Biochemist: What are we starting from?

Structural biologist: The target is a YkgJ family cysteine cluster protein from Spirochaetaceae, possibly a single domain. The outcomes and structures here are predictions, so real binding may differ.

Target: MGKEFYSKGLQFECTQCGHCCRHEPGYVFLSEKDVINLLSYLSISQDEFIKKYCRIVDVGFFRRVSLIEKPNNDCIFWQNGLGCSVYEARPLQCRSYPFWSAIVDSKESWQEESQSCPGMNHGKLYKEEEIQDWLKGRELDPPFDIDS

Starting 82-residue minibinder: SFSEEEIERFIARVREVAPDVRRDGDRLTATVEDEDGRPVSATLNVYKTMRLLLDGFPPGSGSRDFRLLFNALDRLVRAEQQ

Here is the predicted structure of the unmutated complex.
């Protein structure tokens, strides 16, 4: 057992409330596997997927592909009343929520996020090792490289 | 961890929205615009800022200074897409 505040685990279940899909500006970065899964799910070519659903984010120390947002900053795939239209093919970033380093770095960060996500502190108890596996999975998933 | 080359590339990018950006060790200081277009001073840990940008952050999270810098950078990135 580590010394993390979540050493006894954290509870979560997705209620598809849309908080992480409907928000202030942010990024949904795509891995190589995410693009493959989305192309298959949507049955479209890579060129069409990039043109319709993606934008390039270059902040100097990385250049990555993100999903675009609607003018109201909702994810392009969020549909009011219906939820995420690609839920079964969600990017790893979305699937790993709320087990992101910024959320699980402290009890305060977790509590702050739980005010906006009704699924936090409910449902399945994720053990410390499972949480660490989600964090590591994000580190090991190669980002989609549009220039390769 | 981040290499010095990565940090310098990030700072060069920040300079495009905050020409006064300075680094002193782990500290990054810059003047950025708030939601009303008013200049405000932001002070940030450079490594924590780069980590948040890379790994993702939930909406409304991070310090006010982080969100101010993120919004300024994102305005630049979006403008380059047009």
């Amino acid at each position: 057992m580590g010394k993390e505040f979540y050493s006894k685990g954290l509870q979560f279940e997705c209620t598809q409330c849309g908080h992480c899909c409907r928000h202030e500006p942010g990024y949904v970065f795509l891995s190589e596997k995410d693009v493959i899964n989305l192309l298959s799910y949507l049955s479209i070519s890579q060129d069409e997927f990039i043109k319709k659903y993606c934008r390039i984010v270059d902040v100097g120390f990385f250049r990555r592909v993100s999903l675009i947002e609607k003018p109201n900053n909702d994810c392009i795939f969020w549909q009011n009343g219906l939820g995420c239209s690609v839920y079964e093919a969600r990017p790893l970033q979305c699937r790993s929520y709320p087990f992101w380093s910024a959320i699980v770095d402290s009890k305060e960060s977790w509590q702050e996020e739980s005010q906006s996500c009704p699924g936090m502190n409910h449902g399945k108890l994720y053990k410390e090792e499972e949480i660490q596996d989600w964090l590591k999975g994000r580190e090991l998933d190669p980002p989609f490289d549009i220039d390769s | 961890s981040f290499s010095e080359e990565e940090i310098e590339r990030f700072i060069a990018r920040v300079r495009e929205v905050a020409p006064d950006v300075r680094r002193d060790g782990d500290r990054l200081t810059a003047t950025v615009e708030d939601e009303d277009g008013r200049p405000v001073s932001a002070t940030l840990n450079v490594y924590k800022t780069m980590r948040l940008l890379l790994d993702g952050f939930p909406p409304g999270s991070g310090s006010r200074d982080f969100r101010l810098l993120f919004n300024a950078l994102d305005r630049l990135v979006r403008a380059e897409q047009q």

Binder F2, E6, F10, M50, L53 and L54, from the N-terminus and helices 1 and 2, surround target F61, on a loop. Binder D55 and P58 meet the target's W100 to I103 stretch, while helix 3 faces target P25 to Y27 and the strand carrying R55.

Biochemist: Trial 1 combines F10R, L53H, F57L and P58L. What happens?

Structural biologist: It ranks far lower than the starting design, with no reliable binding pose. Binder F10 and L53 originally touch target F61, and polar replacements plausibly suit that ring poorly, though the loop mutations may contribute.

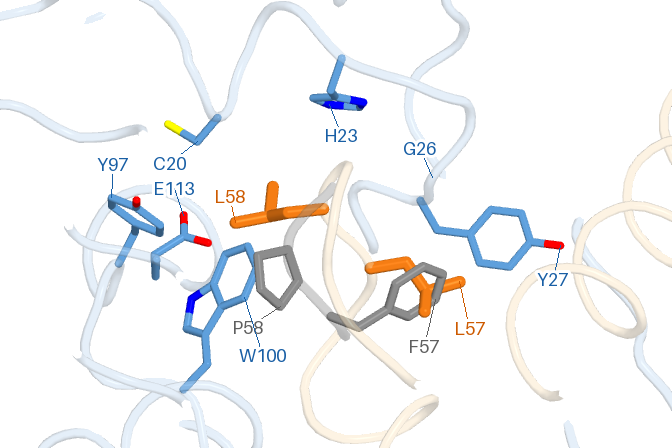
P58L and F57L overlaid on the earlier pose near target Y27 and W100, with old side chains gray, new ones orange and target residues blue. Only one of the repeated predictions is pictured each time, with dashes for its possible hydrogen bonds; only those that persist from model to model count as bonds in the text.

Biochemist: And F57P with Q81F in trial 2?

Structural biologist: Predicted binding is much weaker, and the binder's placement is uncertain. Phenylalanine cannot reproduce binder Q81's side-chain hydrogen bond to target I56's backbone, and proline may distort the binder's loop.

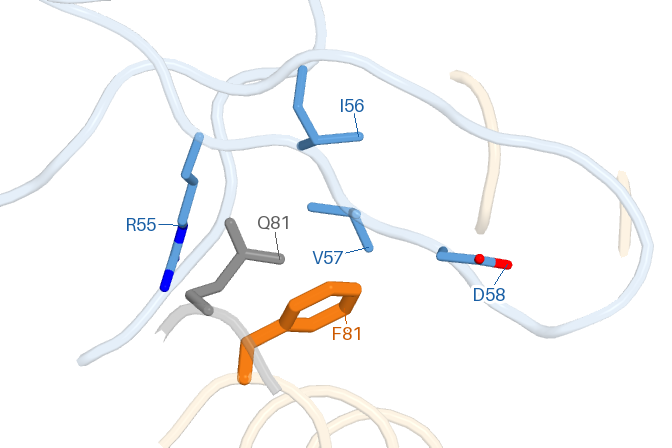
Q81F beside target R55 to D58.

Biochemist: Trial 3 tries E5D, V14I, P58G and P59A.

Structural biologist: The ranking is essentially unchanged, so the starting design stays. Binder positions 5 and 14 make no lasting target contact. Glycine gives up P58's packing against target W100, I103 and E113, while binder A59 gains a backbone hydrogen bond with target C20, perhaps compensating.

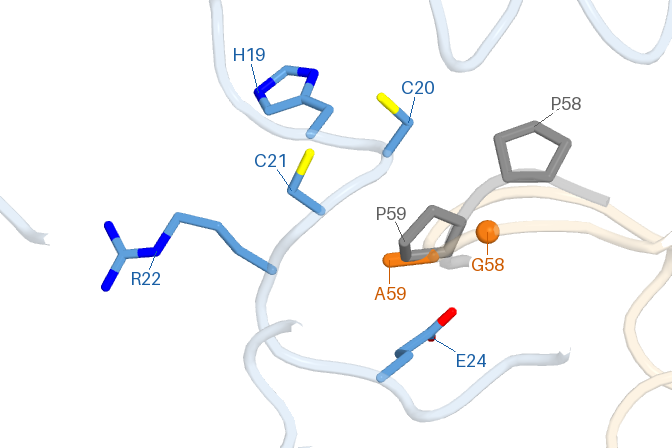
P59A and P58G near target C20, R22 and E24, with the old binder overlaid on the new pose.

Biochemist: What about M50V and L54I in trial 4?

Structural biologist: The modelled interface deteriorates sharply. Both residues still touch target F61, but position 54 loses target F62 and R64, and binder L53 leaves F61. Side chains branching next to the backbone may fit poorly in helix 2.

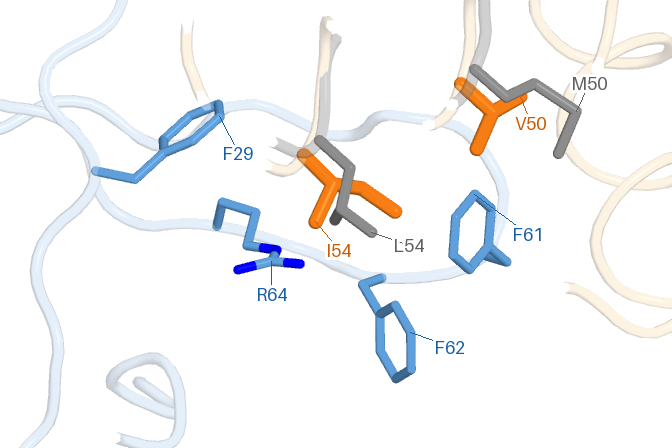
L54I and M50V near target F61, F62 and R64.

Biochemist: Trial 5 makes R13Q, M50A, L53I and F70L.

Structural biologist: Predicted affinity decreases greatly, and no dependable pose emerges. This disturbs binder R13's hydrogen bond to target D58's backbone, the cover around target F61, and binder F70's contact with target P25 to Y27, so the cause is unresolved.

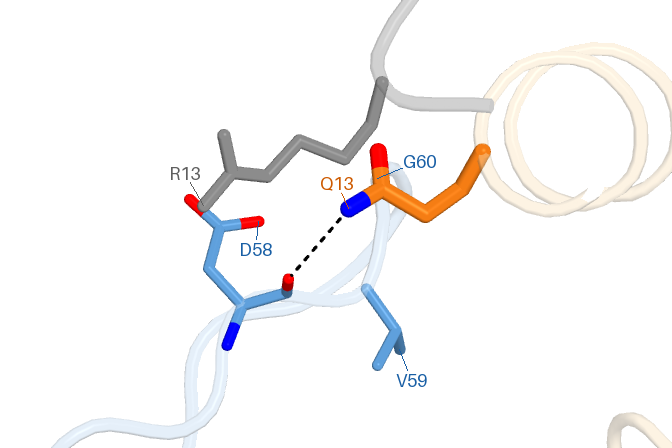
R13Q beside target D58, V59 and G60.

Biochemist: How do M50I, F57I, P58W and Q81F fare in trial 6?

Structural biologist: They rank far lower. Binder I57 gains a backbone hydrogen bond with target Y27, and F81 rests against target R55 and I56, but without glutamine's hydrogen bond. Binder I50 keeps target F61, while W58 abandons proline's contacts, suggesting that its bulk rearranges the loop.

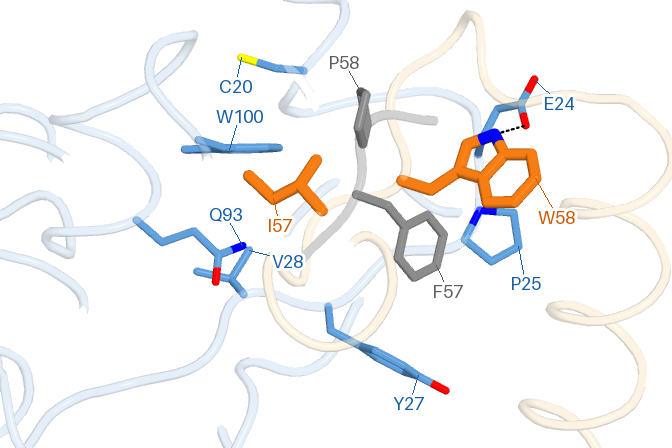
P58W and F57I near target P25, Y27 and W100.

Biochemist: Trial 7 pairs F10L with L54F.

Structural biologist: Predicted binding is weaker. Both positions keep their partners, including target F61, so the contacts don't explain the decline.

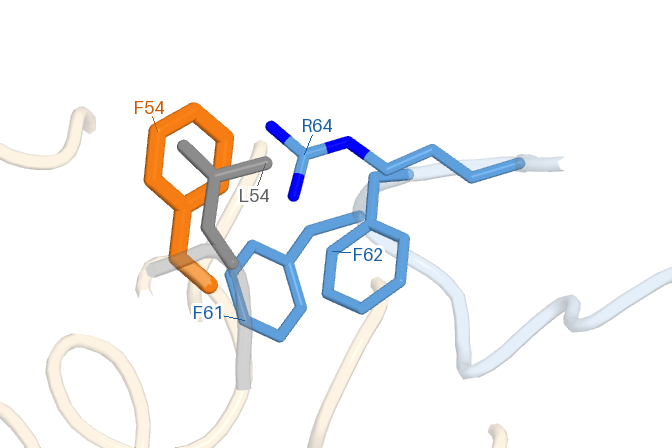
L54F beside target F61, F62 and R64.

Biochemist: And trial 8, F10V with P58L?

Structural biologist: It is predicted to bind much more weakly, in a shifted pose. Binder L58 finds target C20, Y97 and W100, but binder positions 2, 10 and 53 all lose target F61. Valine may be too small to replace phenylalanine there.

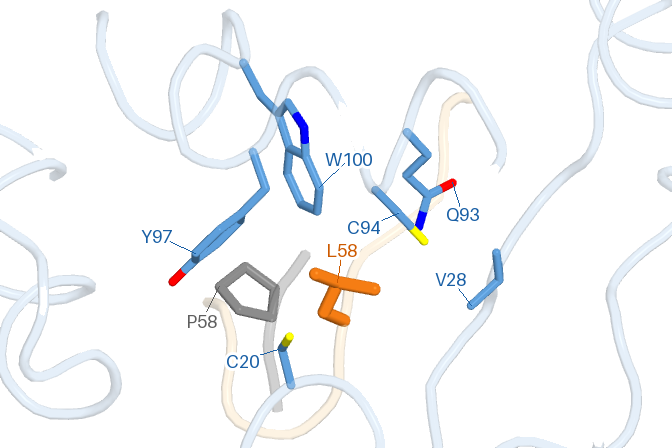
P58L near target C20, Y97 and W100, with the old binder overlaid on the new pose.

Biochemist: Trial 9 brings F10L, R13K, D74S and V77A.

Structural biologist: It ranks far lower, with no trustworthy pose. Binder D74 originally hydrogen-bonds to target Y27 and forms a salt bridge with target R55. Neutral serine cannot supply that bridge, one possible cause among several.

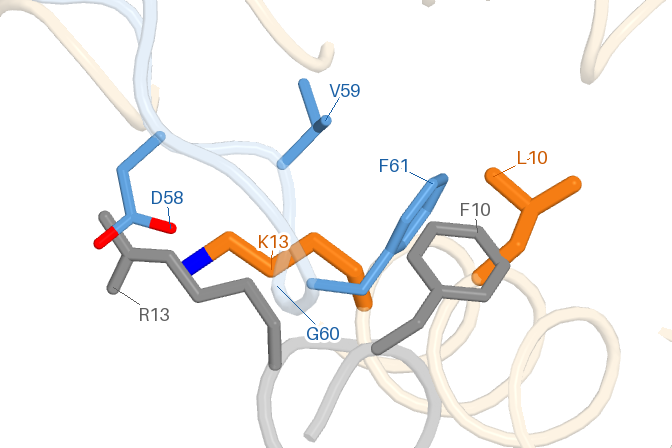
R13K and F10L beside target D58 to F61.

Biochemist: What do F10K, L53M, F70I and Q81L do in trial 10?

Structural biologist: Predicted affinity decreases steeply, and the docking is again unreliable. The binder loses the rings facing target F61 and Y27, plus the amide bonding to target I56. Lysine's charge probably suits F61 poorly.

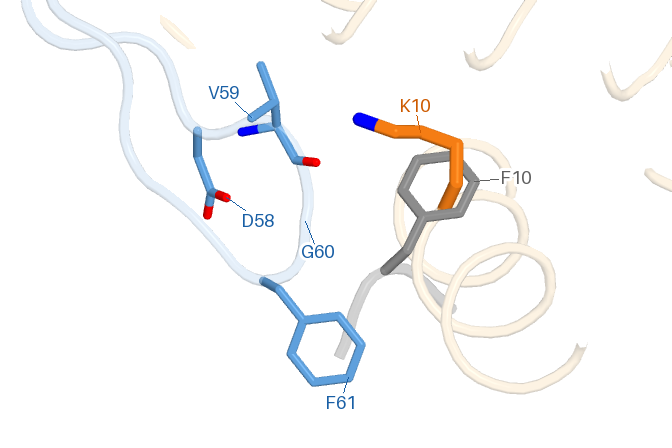
F10K beside target D58 to F61.

Biochemist: Trial 11 combines P58G and N71L.

Structural biologist: The modelled interface improves, making this the best design so far. Binder G58 only grazes the target, but neighbouring F57 now settles against target W100 and A102, perhaps freed by glycine's flexibility. Binder L71 has no stable target contact. Since P58G also appears in the neutral trial 3, credit belongs to the pair, and both carry forward.

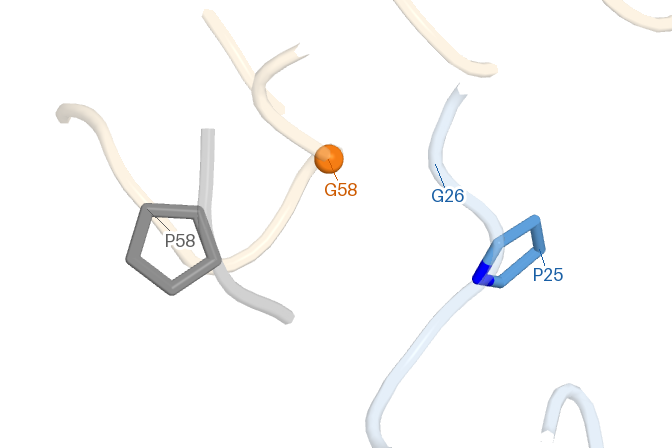
P58G near target P25 and G26, with the old binder overlaid on the new pose.

Biochemist: How about M50L and D74L in trial 12?

Structural biologist: The variant ranks far below the best design so far. Binder L50 keeps target F61, but L74 trades the bonds to target Y27 and R55 for contact with target P25, probably a poor exchange. Binder L53 and F57 also lose packing.

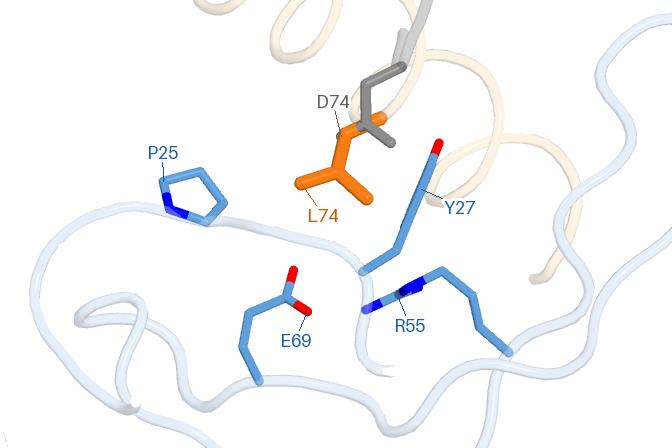
D74L near target P25, Y27 and R55.

Biochemist: Trial 13 tests D55N and R78E.

Structural biologist: Predicted binding is weaker. Binder E78 replaces a like-charge encounter with target R55 by a salt bridge, but forfeits the bridge to target E69. Binder N55 still hydrogen-bonds to target S101, yet loses target W100 and A102. Aspartate may suit that backbone better.

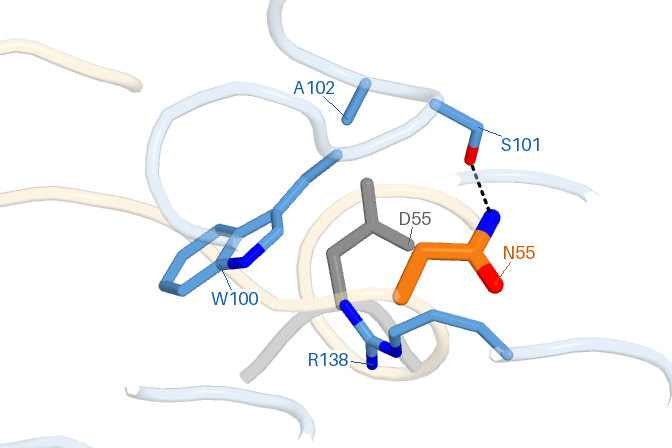
D55N near target W100, S101, A102 and R138.

Biochemist: And L52K, P59A, V77I and Q81N in trial 14?

Structural biologist: This design is predicted to bind more tightly, and all four carry forward into the new best design so far. Binder A59 forms a backbone hydrogen bond with target P25, plausibly using the amide hydrogen that proline lacks. The larger I77 reaches target V57, N81 preserves the bond to target I56, and K52 merely brushes target A102. No mutation's share is isolated.

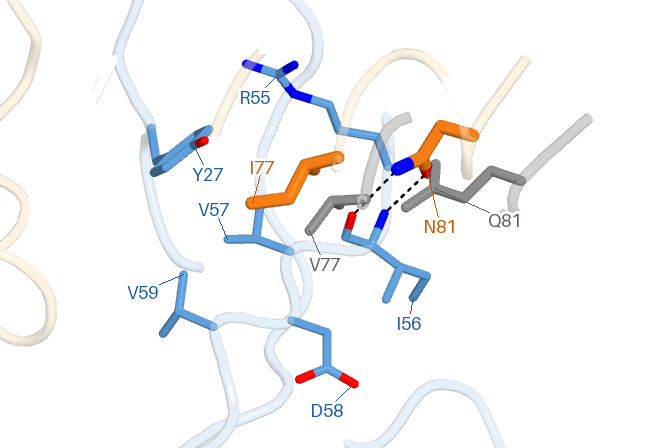
V77I and Q81N along target R55 to V59.

Biochemist: Trial 15 introduces R9Y, L54V, D55S and D74E.

Structural biologist: It ranks lower than the best design so far. Binder Y9 and V54 keep their partners, and E74 retains its polar bonds. Binder S55, however, loses target W100, S101 and A102, again suggesting a preference for aspartate.

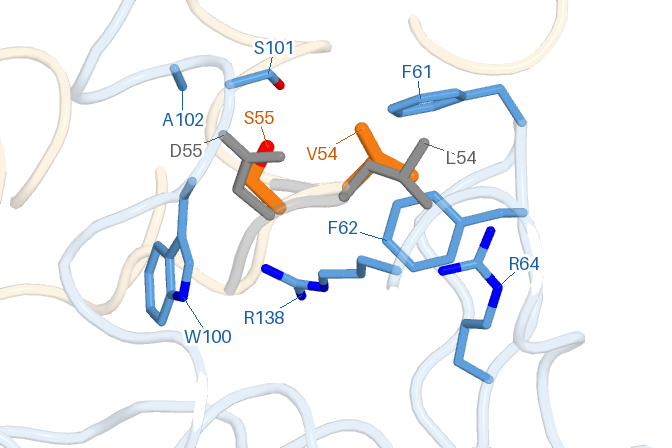
D55S and L54V near target F62, W100, S101 and A102.

Biochemist: What follows from F2E, R13K, L71A and R78K in trial 16?

Structural biologist: Predicted affinity decreases. Binder E2 leaves target F61, K13 loses target G60, A71 loses target P25, and K78 drops the bonds to target E69 and N73. New contacts from binder K48 apparently cannot compensate.

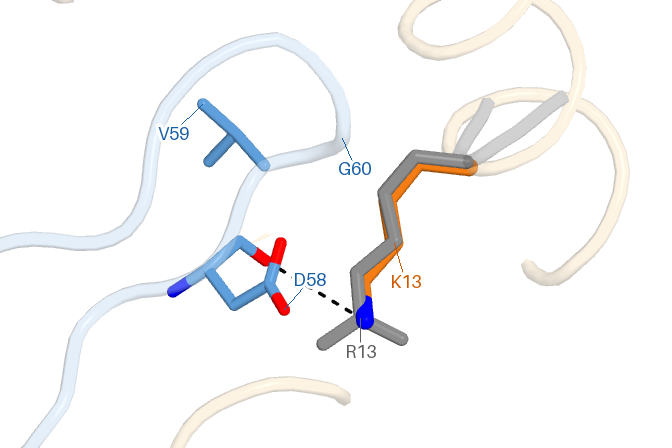
R13K beside target D58, V59 and G60.

Biochemist: Trial 17 has R13K, A59L, R67H and I77L.

Structural biologist: The modelled interface deteriorates badly. Binder L77 keeps target V57 and L59 moves to target G26 and Y27, but polar links vanish: binder 13 to target D58, 59 to target P25, and 67's salt bridge to target E24. Those losses probably outweigh the packing.

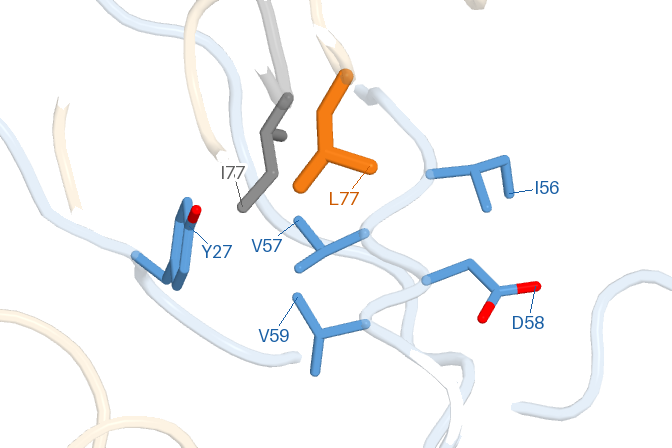
I77L near target V57 and D58.

Biochemist: And L54R with I77R in trial 18?

Structural biologist: Predicted binding is far weaker. Binder R54 retains target F62, but R77 puts positive charge beside target R55, and binder D74 loses target Y27. Repulsion may be unsettling this patch.

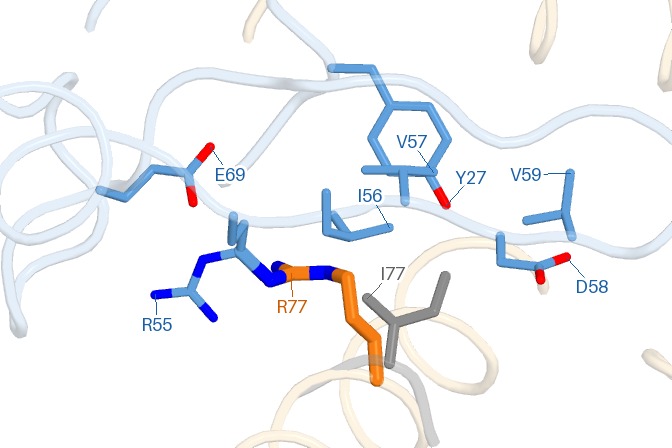
I77R near target Y27, R55 and V57.

Biochemist: Trial 19 uses F10S, R51S, R67Q and D74E.

Structural biologist: It ranks much lower. Binder E74 keeps aspartate's partners but approaches the similarly charged target E69. The small serines largely lose target F61, S101 and A102, and binder Q67 loses the bridge to target E24. Any of these could contribute.

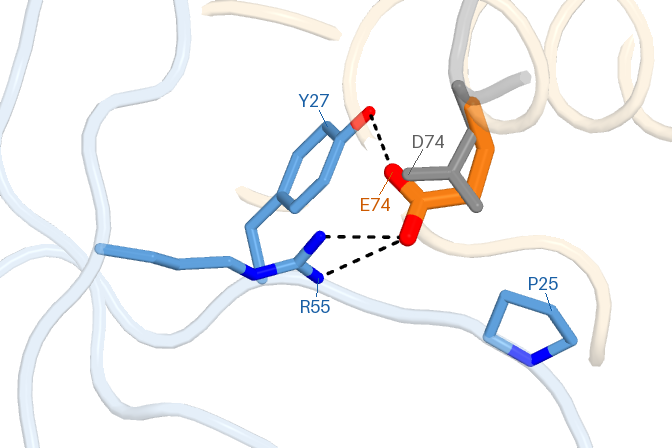
D74E beside target P25, Y27 and R55.

Biochemist: Which design is best overall?

Structural biologist: That of trial 14, carrying L52K, P58G, P59A, N71L, V77I and Q81N. It ranks far higher than the start, with a confidently predicted interface.

Final sequence: SFSEEEIERFIARVREVAPDVRRDGDRLTATVEDEDGRPVSATLNVYKTMRKLLDGFGAGSGSRDFRLLFLALDRLIRAENQ

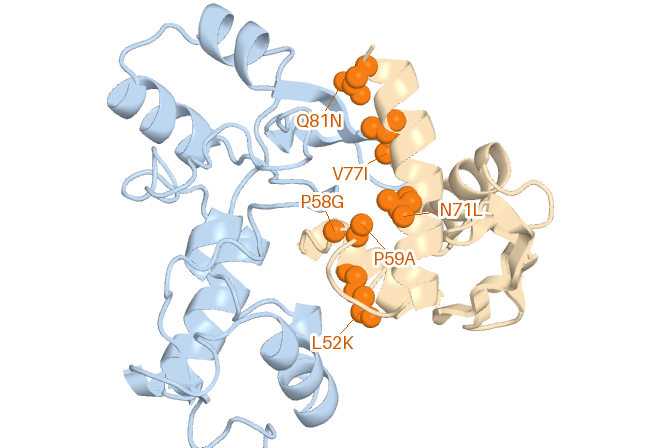
The final complex, with the target pale blue, the binder pale orange and the changed side chains as orange spheres.

Biochemist: So what does this target want from a binder?

Structural biologist: With the caveat that mutations come in groups, the predictions favor a hydrophobic pocket for target F61 and F62, built from binder F2, F10, M50, L53 and L54, with R13 bonding to target D58's backbone. They favor binder D55 and aromatic F57 against target W100 to A102, followed by small residues, G58 and A59.

On helix 3, they favor aromatic F70 and aliphatic L71 and I77 for packing, D74 for target Y27 and R55, arginines at 67 and 78 for target E24 and E69, and an amide at 81 for target I56's backbone.

The things to avoid, by these predictions, are shrinking or charging the pocket around target F61, adding bulk at binder 58, removing the acid at binder 55 or 74, and placing positive charge at binder 77, beside target R55.